Nanobody binding to a Streptomyces DUF6415 protein

The target was a DUF6415 family natural product biosynthesis protein from Streptomyces. Its binding site was a largely helical surface, with acidic side chains set among hydrophobic patches. All structures and outcomes here were computed rather than measured, so every effect on binding is a prediction.

Target sequence: MTTAPGTVPRWVPKHDAAALADILAKAKAWQPLVIAGIFEDLDLALESPQPPPVEDLTALIGRLREHFRRLRDIAVSDPKFPPSDELEAVIKQGTPLYEAETPAGYRSALGLARRLAYAVHDLLDELITTLQDTE

Starting binder, a 121-residue nanobody: QVQLQESGGGVVGPGGSLRLACAFSGRTLTLSGIAWFRQTPGEERDFVAAIRLATGRTSYGDFVEGRFTITRDNAKNTVNLQMNFLKPEDTADYYCAAKNYRSIGGQYDYWGQGTQVTVSS

Here is the predicted structure of the unmutated complex.
Amino acid sequence: MTTAPGTVPRWVPKHDAAALADILAKAKAWQPLVIAGIFEDLDLALESPQPPPVEDLTALIGRLREHFRRLRDIAVSDPKFPPSDELEAVIKQGTPLYEAETPAGYRSALGLARRLAYAVHDLLDELITTLQDTE
Amino acid sequence: QVQLQESGGGVVGPGGSLRLACAFSGRTLTLSGIAWFRQTPGEERDFVAAIRLATGRTSYGDFVEGRFTITRDNAKNTVNLQMNFLKPEDTADYYCAAKNYRSIGGQYDYWGQGTQVTVSS
């Protein structure tokens, strides 16, 4: 896989140009606005010193579910390029969290938000890694 | 800030076993994953193994060939690398690295000091 320190993985193209253009267009359409929104919500869920207030937690969970859904849809959108085993595994592990009902108690809901945040991160990370490997 | 400390390195004969540990502390909720890399003098670092902290999903470098196992212990904030059937070519400095949830792709944000593994007869 990828090695460090600080080394960016080398671009390796290995698909016809039309397929690569479609993958990149979908990823680029997401990058400017949606990626920033994802990181804002990950910060809210995972920054220990400043957990979200109770009134905002349900909304945060909703946004994290939507981030997961959108990333998953990108991953499975083209039957010609099915997700890798790694990407499928991340989707499968996050799906119960995506489908779970929001718990009534604050601590349980915060736990769900944090687990969803990790699932969103893992999905984004694996999806971008897959797109970089196929480019 | 995150701090990483490796331990468990040493000298062992061919076919032997070692268990490396990576203890991490600080703002650990910000970590998405832990990996092990290794490096011999004059060469680039090789990816050894990685684990996603929330799920336990693992990946391994091709040269591992089933001989190493990465595991996590959430209660102790540690990640372990069990190395079995060690060969002389496994001799290297082994580094623990940690990935922040904001880092995407192959970039690791925090690195330990390394622990030496020497396999010799």
């Amino acid at each position: 896989m990828t090695t460090a320190p600080g080394t960016v993985p080398r671009w390796v193209p290995k698909h016809d140009a039309a397929a690569l253009a479609d993958i990149l267009a979908k990823a680029k359409a997401w990058q400017p606005l949606v990626i920033a929104g994802i990181f804002e919500d990950l910060d809210l869920a995972l920054e220990s010193p400043q957990p979200p207030p109770v009134e905002d937690l349900t909304a945060l969970i909703g946004r994290l579910r939507e981030h997961f859904r959108r990333l998953r849809d990108i991953a499975v959108s083209d039957p010609k390029f099915p997700p890798s085993d790694e990407l499928e595994a991340v989707i499968k592990q996050g799906t119960p969290l995506y489908e779970a009902e929001t718990p009534a108690g604050y601590r349980s809901a915060l736990g769900l938000a944090r687990r969803l945040a990790y699932a969103v991160h893992d999905l984004l990370d694996e999806l971008i890694t897959t797109l970089q490997d196929t480019e | 800030q995150v701090q990483l400390q490796e331990s468990g390195g040493g000298v062992v004969g061919p076919g032997g076993s070692l268990r490396l540990a990576c203890a991490f502390s600080g703002r650990t909720l910000t970590l998405s994953g832990i990996a092990w890399f290794r490096q011999t003098p004059g060469e680039e670092r090789d990816f050894v193994a990685a684990i996603r902290l929330a799920t336990g999903r693992t990946s391994y470098g091709d040269f591992v060939e089933g001989r190493f196992t990465i595991t996590r212990d959430n209660a102790k904030n540690t990640v372990n690398l069990q190395m079995n059937f060690l060969k002389p070519e496994d001799t290297a400095d082994y580094y623990c690295a940690a990935k922040n949830y904001r880092s995407i792709g192959g970039q690791y944000d925090y690195w330990g000091q390394g622990t030496q593994v020497t396999v010799s007869s």

Residues were numbered sequentially along each chain, without an antibody numbering scheme. In the starting model, the binder's CDR3 loop reached from target Asp43 and Glu47 across to Asp125 and Ile128. CDR1 lay against target Arg114, Tyr118 and His121, while CDR2 met the surface around target Gln93 and Asp122. Each mutant was made from, and compared with, the best design so far, called the reference.

1. The interaction made by the p.Tyr101His mutant was predicted to lose much strength against the reference. Binder Tyr101 had lain against target Leu42, Asp43, Leu46 and His121 and hydrogen-bonded to Asp43 and Glu47. The mutant could not be placed reliably, so its contacts offered no explanation, and the starting design stayed.

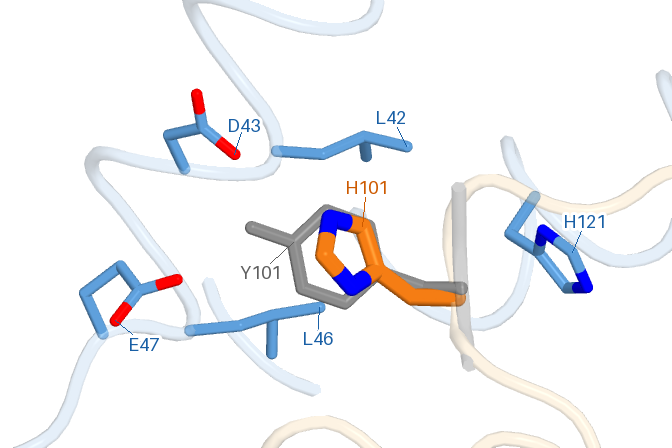
The p.Tyr101His edit overlaid on the reference pose near target Asp43, Glu47 and His121, with the old side chain gray, the new one orange and target residues blue. Dashes in these pictures mark polar contacts in a single prediction; the text goes by what most predictions agree on, which may be fewer bonds.

2. With p.Asn100Asp applied, predicted binding was reduced, and the edit was dropped. Binder Asn100 had only grazed target His121, and the mutant's pose was uncertain. An added negative charge may have suited this acidic site poorly.

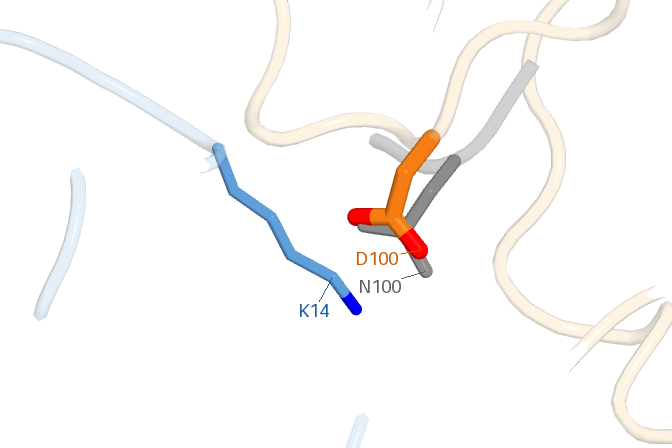
The p.Asn100Asp edit with target Lys14.

3. The pair p.Gly105Asp + p.Gly106Asp made the nanobody bind far worse in the prediction and was discarded. Binder Gly105 had hydrogen-bonded through its backbone to target Asp125, whereas Gly106 had no lasting contact. No dependable pose emerged. Charge repulsion or the loss of glycine's backbone freedom could have been responsible, but neither edit was tested alone.

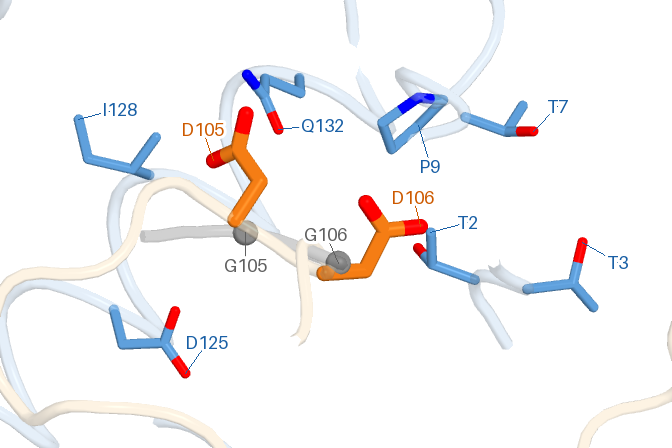
The p.Gly105Asp + p.Gly106Asp edits overlaid on the reference pose near target Asp125, Ile128 and Gln132.

4. The binder bearing p.Arg102Pro was expected to stick far worse than the reference, which was retained. Binder Arg102 had rested on target Phe39 and formed a salt bridge with Asp43. Proline lacks that charge and constrains the backbone, either of which might explain why the mutant found no convincing pose.

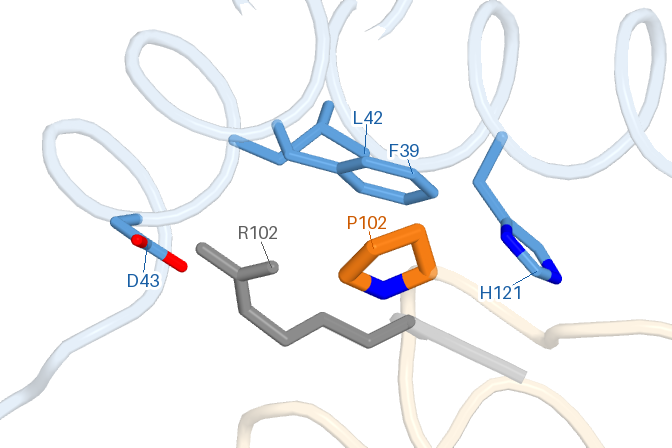
The p.Arg102Pro edit overlaid on the reference pose near target Phe39 and Asp43.

5. Together, p.Ser32Met + p.Ile104Val rendered the binder more potent in the prediction, and this mutant became the reference. Binder Ser32 had hydrogen-bonded to target His121; methionine instead packed against both Tyr118 and His121, as suits a flexible nonpolar chain beside rings. Binder Val104 kept isoleucine's contacts with target Leu124, Asp125 and Ile128, but exchanged Phe39 for Leu20. The backbone hydrogen bond to target His121 passed from binder Tyr101 to Ser103, and binder Arg102 left target Phe39. Neither edit could be credited alone.

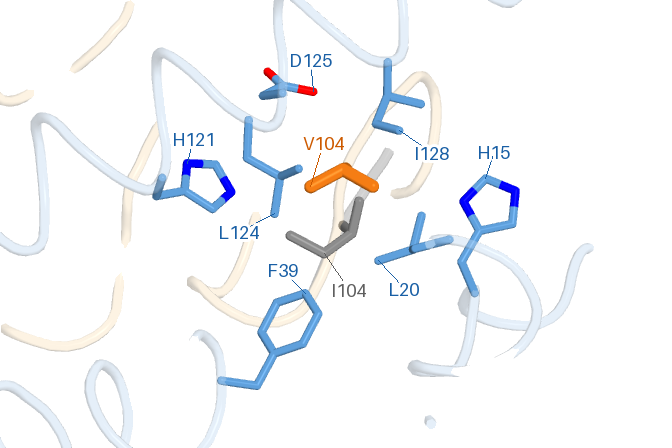
The p.Ile104Val edit among target Leu20, Phe39, Leu124 and Ile128.

6. The modelled interaction of the p.Arg57Leu mutant gained greatly in strength, making it the new reference. Binder Arg57 had formed a salt bridge with target Glu86 and touched Ala89. Leucine gave up the bridge and nestled against target Ala89, Val90 and Gln93. Covering this partly hydrophobic patch was apparently worth more than the charge pair.

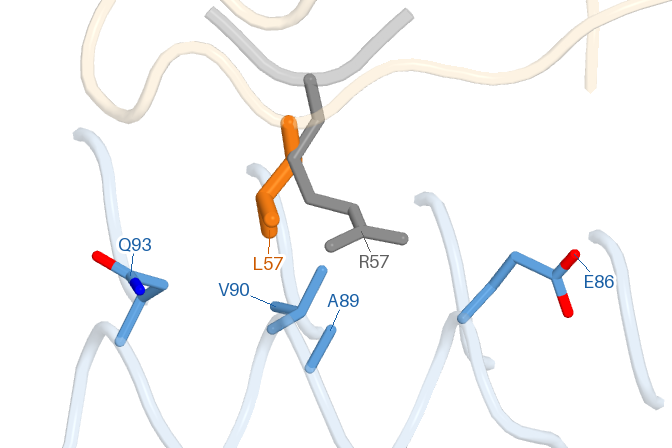
The p.Arg57Leu edit beside target Glu86, Ala89, Val90 and Gln93.

7. With p.Thr30Glu + p.Ser103Ala applied, computed binding fell sharply, and neither edit was kept. Binder residue 30 still touched target Glu47, now setting one acid against another. Binder Ala103 lacked the backbone hydrogen bond that serine had made to target His121, and the pose shifted. Either change could have contributed.

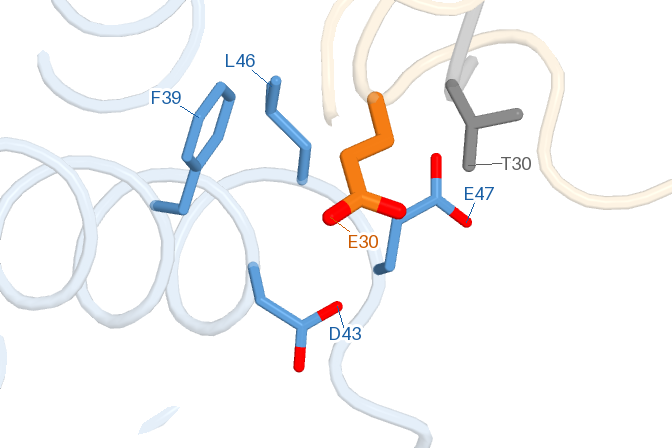
The p.Thr30Glu edit near target Asp43, Leu46 and Glu47.

8. The p.Gly105Tyr edit made predicted binding far worse and was set aside. Binder Gly105 had brought its backbone within hydrogen-bonding distance of target Asp125, while the mutant had no reliable placement. As with the earlier aspartate, a side chain here may have obstructed that close approach or strained the loop.

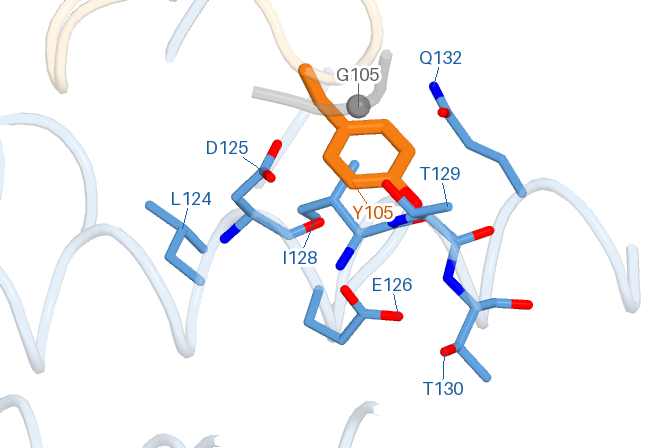
The p.Gly105Tyr edit overlaid on the reference pose near target Asp125, Ile128 and Thr129.

9. The binder bearing p.Met32Tyr + p.Val104Leu was predicted to stick far worse, leaving the reference unchanged. Binder Met32 had contacted target Tyr118 and His121, and binder Val104 had sat among target Leu20, Leu124, Asp125 and Ile128. The new pose was too uncertain to interpret. A rigid ring at 32 or different branching at 104 may have fitted poorly; size alone was a weak explanation at 104, where isoleucine had been accommodated.

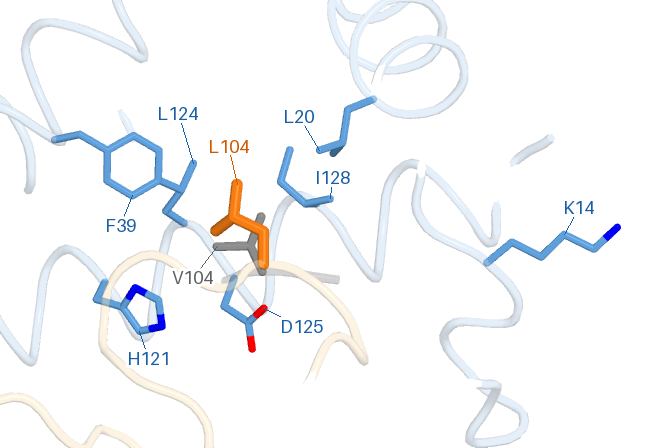
The p.Val104Leu edit with target Leu20, Phe39, Leu124 and Ile128.

10. The p.Thr55Asp edit rendered the binder far less potent in the model and was not retained. Like threonine, binder Asp55 touched target Gln93, but it also placed a negative charge near target Asp122. Binder Leu57 lost target Val90 and Gln93, and binder Lys99 lost its packing against target Asp125, although binder Arg102 regained target Phe39. Repulsion probably unsettled the neighboring CDR2 contacts.

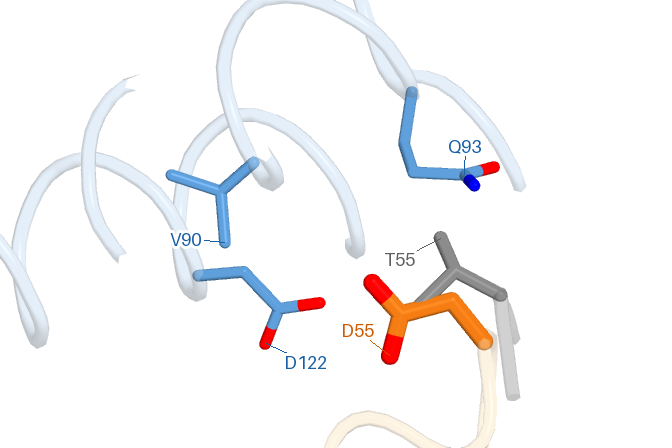
The p.Thr55Asp edit beside target Val90, Gln93 and Asp122.

11. The predicted interaction of the p.Leu29Trp + p.Arg52Tyr mutant lost much strength, so the reference stood. Binder Arg52 had touched target Val90 and formed salt bridges with Asp122, Asp125 and Glu126. The mutant adopted a different pose, with its Tyr52 against target Glu40, Asp43 and Leu44. Binder residue 29 traded a backbone hydrogen bond to target Tyr118 for contact with Pro5. Losing arginine plausibly removed an anchor, though the bulky tryptophan may also have mattered.

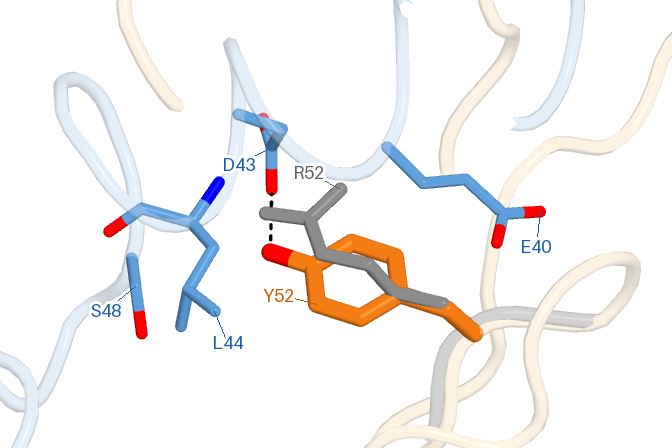
The p.Arg52Tyr edit near target Glu40, Asp43 and Leu44, with the old binder overlaid on the new pose.

12. With p.Leu29Val applied, predicted binding was roughly maintained, and the reference kept leucine. Both binder residues hydrogen-bonded to target Tyr118 through the backbone, which may explain why the side-chain swap mattered little. A new contact between binder Gln107 and target Trp11 brought no evident benefit.

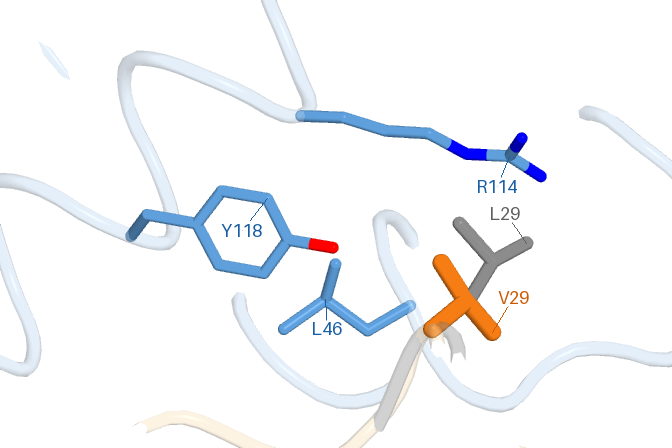
The p.Leu29Val edit near target Leu46, Arg114 and Tyr118.

13. The pair p.Ser59Lys + p.Tyr101His made the nanobody bind better in the prediction, and both edits entered the reference. Binder Ser59 had lacked a stable contact, whereas the longer, positive lysine reached target Glu86 and formed a salt bridge with Glu126. Binder His101 preserved tyrosine's packing around target Leu42 and Leu46 and its hydrogen bonds to Asp43 and Glu47. Binder Arg102 also regained target Phe39, and binder Gln107 bonded to the backbone of target His15. The same histidine edit had fared far worse in the starting design, so its effect apparently depended on Lys59, the edits adopted in between, or both.

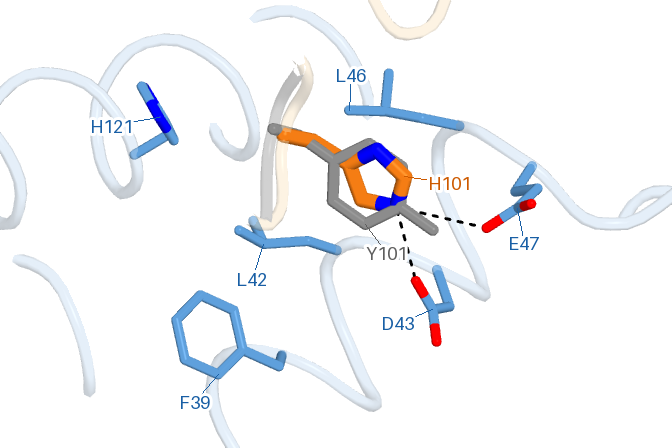
The p.Tyr101His edit among target Leu42, Asp43, Leu46 and Glu47.

14. The binder bearing p.Met32Ile + p.Arg52Asn was expected to stick far worse than the reference and was discarded. Binder Ile32 still met target Tyr118 and His121, but binder Asn52 offered only a hydrogen bond to target Asp122 in place of arginine's salt bridges. The pose shifted: binder Leu57 left target Ala89 and Val90, and binder Lys59 left target Glu86. Binder Asn100 and Val104 gained contacts with target His121 and Phe39, respectively. The lost charge seemed the likelier cause, although it was not isolated.

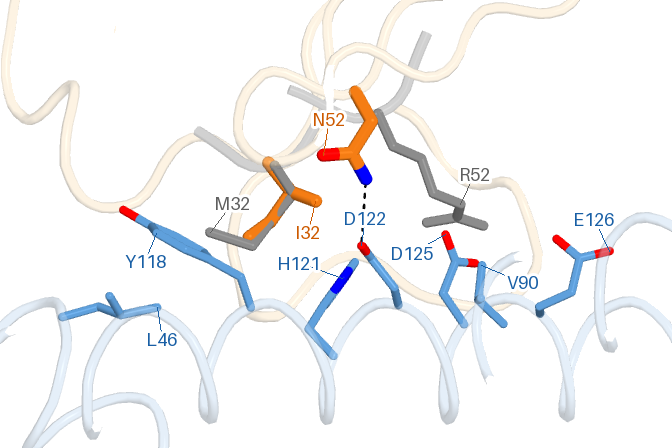
The p.Met32Ile + p.Arg52Asn edits with target Tyr118, His121, Asp122, Asp125 and Glu126.

15. The p.Leu31Ile edit left the binder about equally potent in the model and was not adopted. Either side chain merely brushed target Tyr118, suggesting a peripheral position. Binder Met32 gained contact with target Leu46, while binder Gln107 lost its bond to target His15.

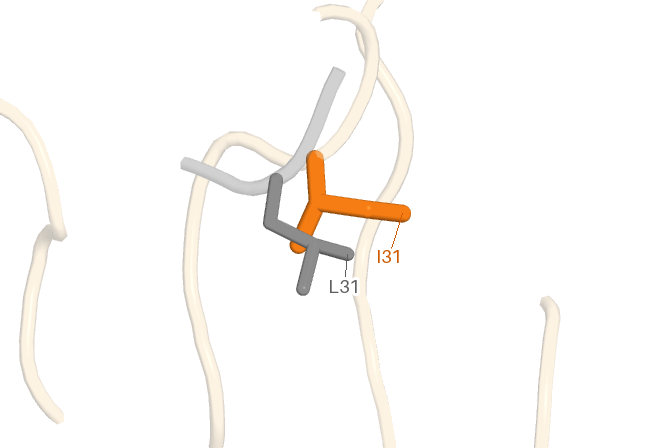
The p.Leu31Ile edit, with no target residue near enough to be drawn.

16. The computed interaction of the p.Leu31Phe + p.Arg52His mutant was far weaker, and the reference remained. Binder Phe31 made no persistent contact. Binder His52 touched and hydrogen-bonded to target Asp122, but the salt bridges disappeared, as expected for a shorter, mostly neutral side chain. Binder Thr55 lost target Gln93, and binder Leu57 lost target Ala89 and Val90, while the contacts gained in mutant 14 reappeared. The pattern again implicated Arg52, though it was never edited alone.

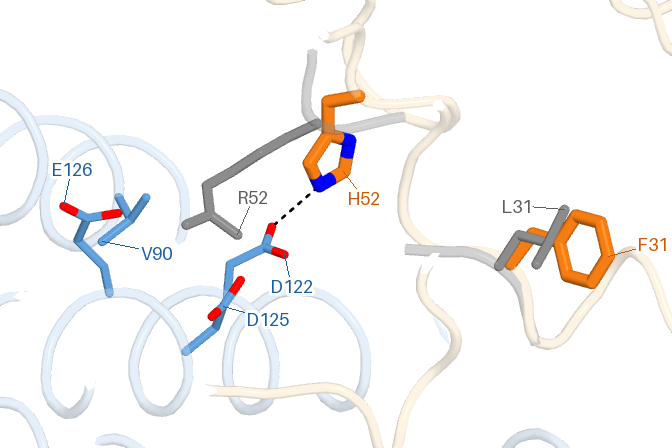
The p.Leu31Phe + p.Arg52His edits with target Val90, Asp122, Asp125 and Glu126.

17. With p.Tyr110Phe applied, predicted binding was essentially maintained, and tyrosine stayed. Neither residue at binder position 110 consistently touched the target, so the hydroxyl probably contributed little. Binder Val104 picked up target Phe39, while binder Lys99 lost contact with target His121.

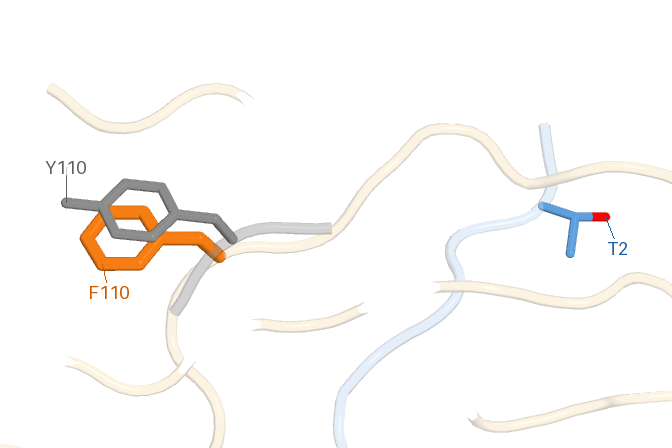
The p.Tyr110Phe edit with target Thr2.

18. The p.Ser103Leu edit made modelled binding far worse and was dropped. Binder Ser103 had made a backbone hydrogen bond to target His121, and the mutant gave no trustworthy pose. Since alanine here had also accompanied a large loss, bulk alone was a doubtful explanation; serine's hydroxyl may have helped shape the loop.

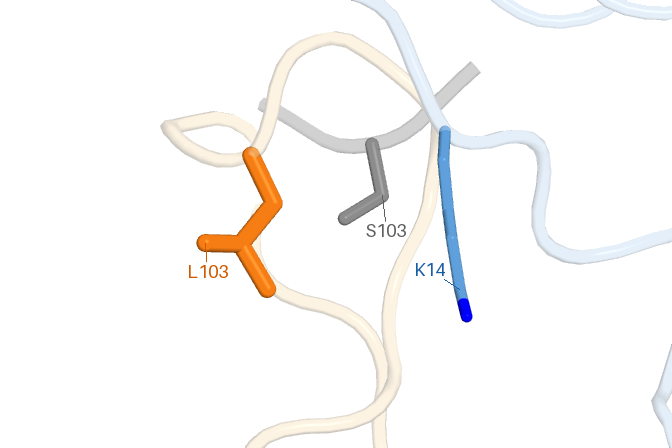
The p.Ser103Leu edit with target Lys14.

The best design overall was mutant 13, carrying p.Ser32Met + p.Arg57Leu + p.Ser59Lys + p.Tyr101His + p.Ile104Val. It was predicted to bind far better than the start, and its interface was modelled with confidence.

Final sequence: QVQLQESGGGVVGPGGSLRLACAFSGRTLTLMGIAWFRQTPGEERDFVAAIRLATGLTKYGDFVEGRFTITRDNAKNTVNLQMNFLKPEDTADYYCAAKNHRSVGGQYDYWGQGTQVTVSS

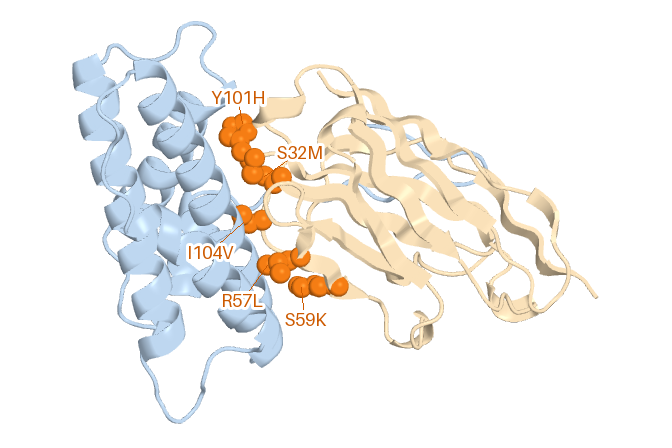
The whole final complex, with the target pale blue, the binder pale orange and side chains that differ from the start as orange spheres.

The predictions favored positive binder side chains facing the target's acids: Arg52 against target Asp122, Asp125 and Glu126, Lys59 against target Glu126, Lys99 against target Asp125, and Arg102 against target Asp43. Between these charges they favored nonpolar packing. The clearest case was binder Leu57 on target Ala89, Val90 and Gln93. Binder Met32, on target Tyr118 and His121, and binder Val104, among target Leu20, Leu124 and Ile128, were supported as a pair.

In CDR3, the models favored keeping Ser103 and Gly105, whose backbones bonded to the target, and a hydrogen-bonding ring at 101 facing target Asp43 and Glu47, with histidine serving only in the later background. Conservative swaps at binder positions 29, 31 and 110 made little difference. The changes to avoid, by these predictions, were replacing Arg52, putting proline at 102, adding bulk at 103 or 105, and bringing new acidic side chains to an already acidic surface.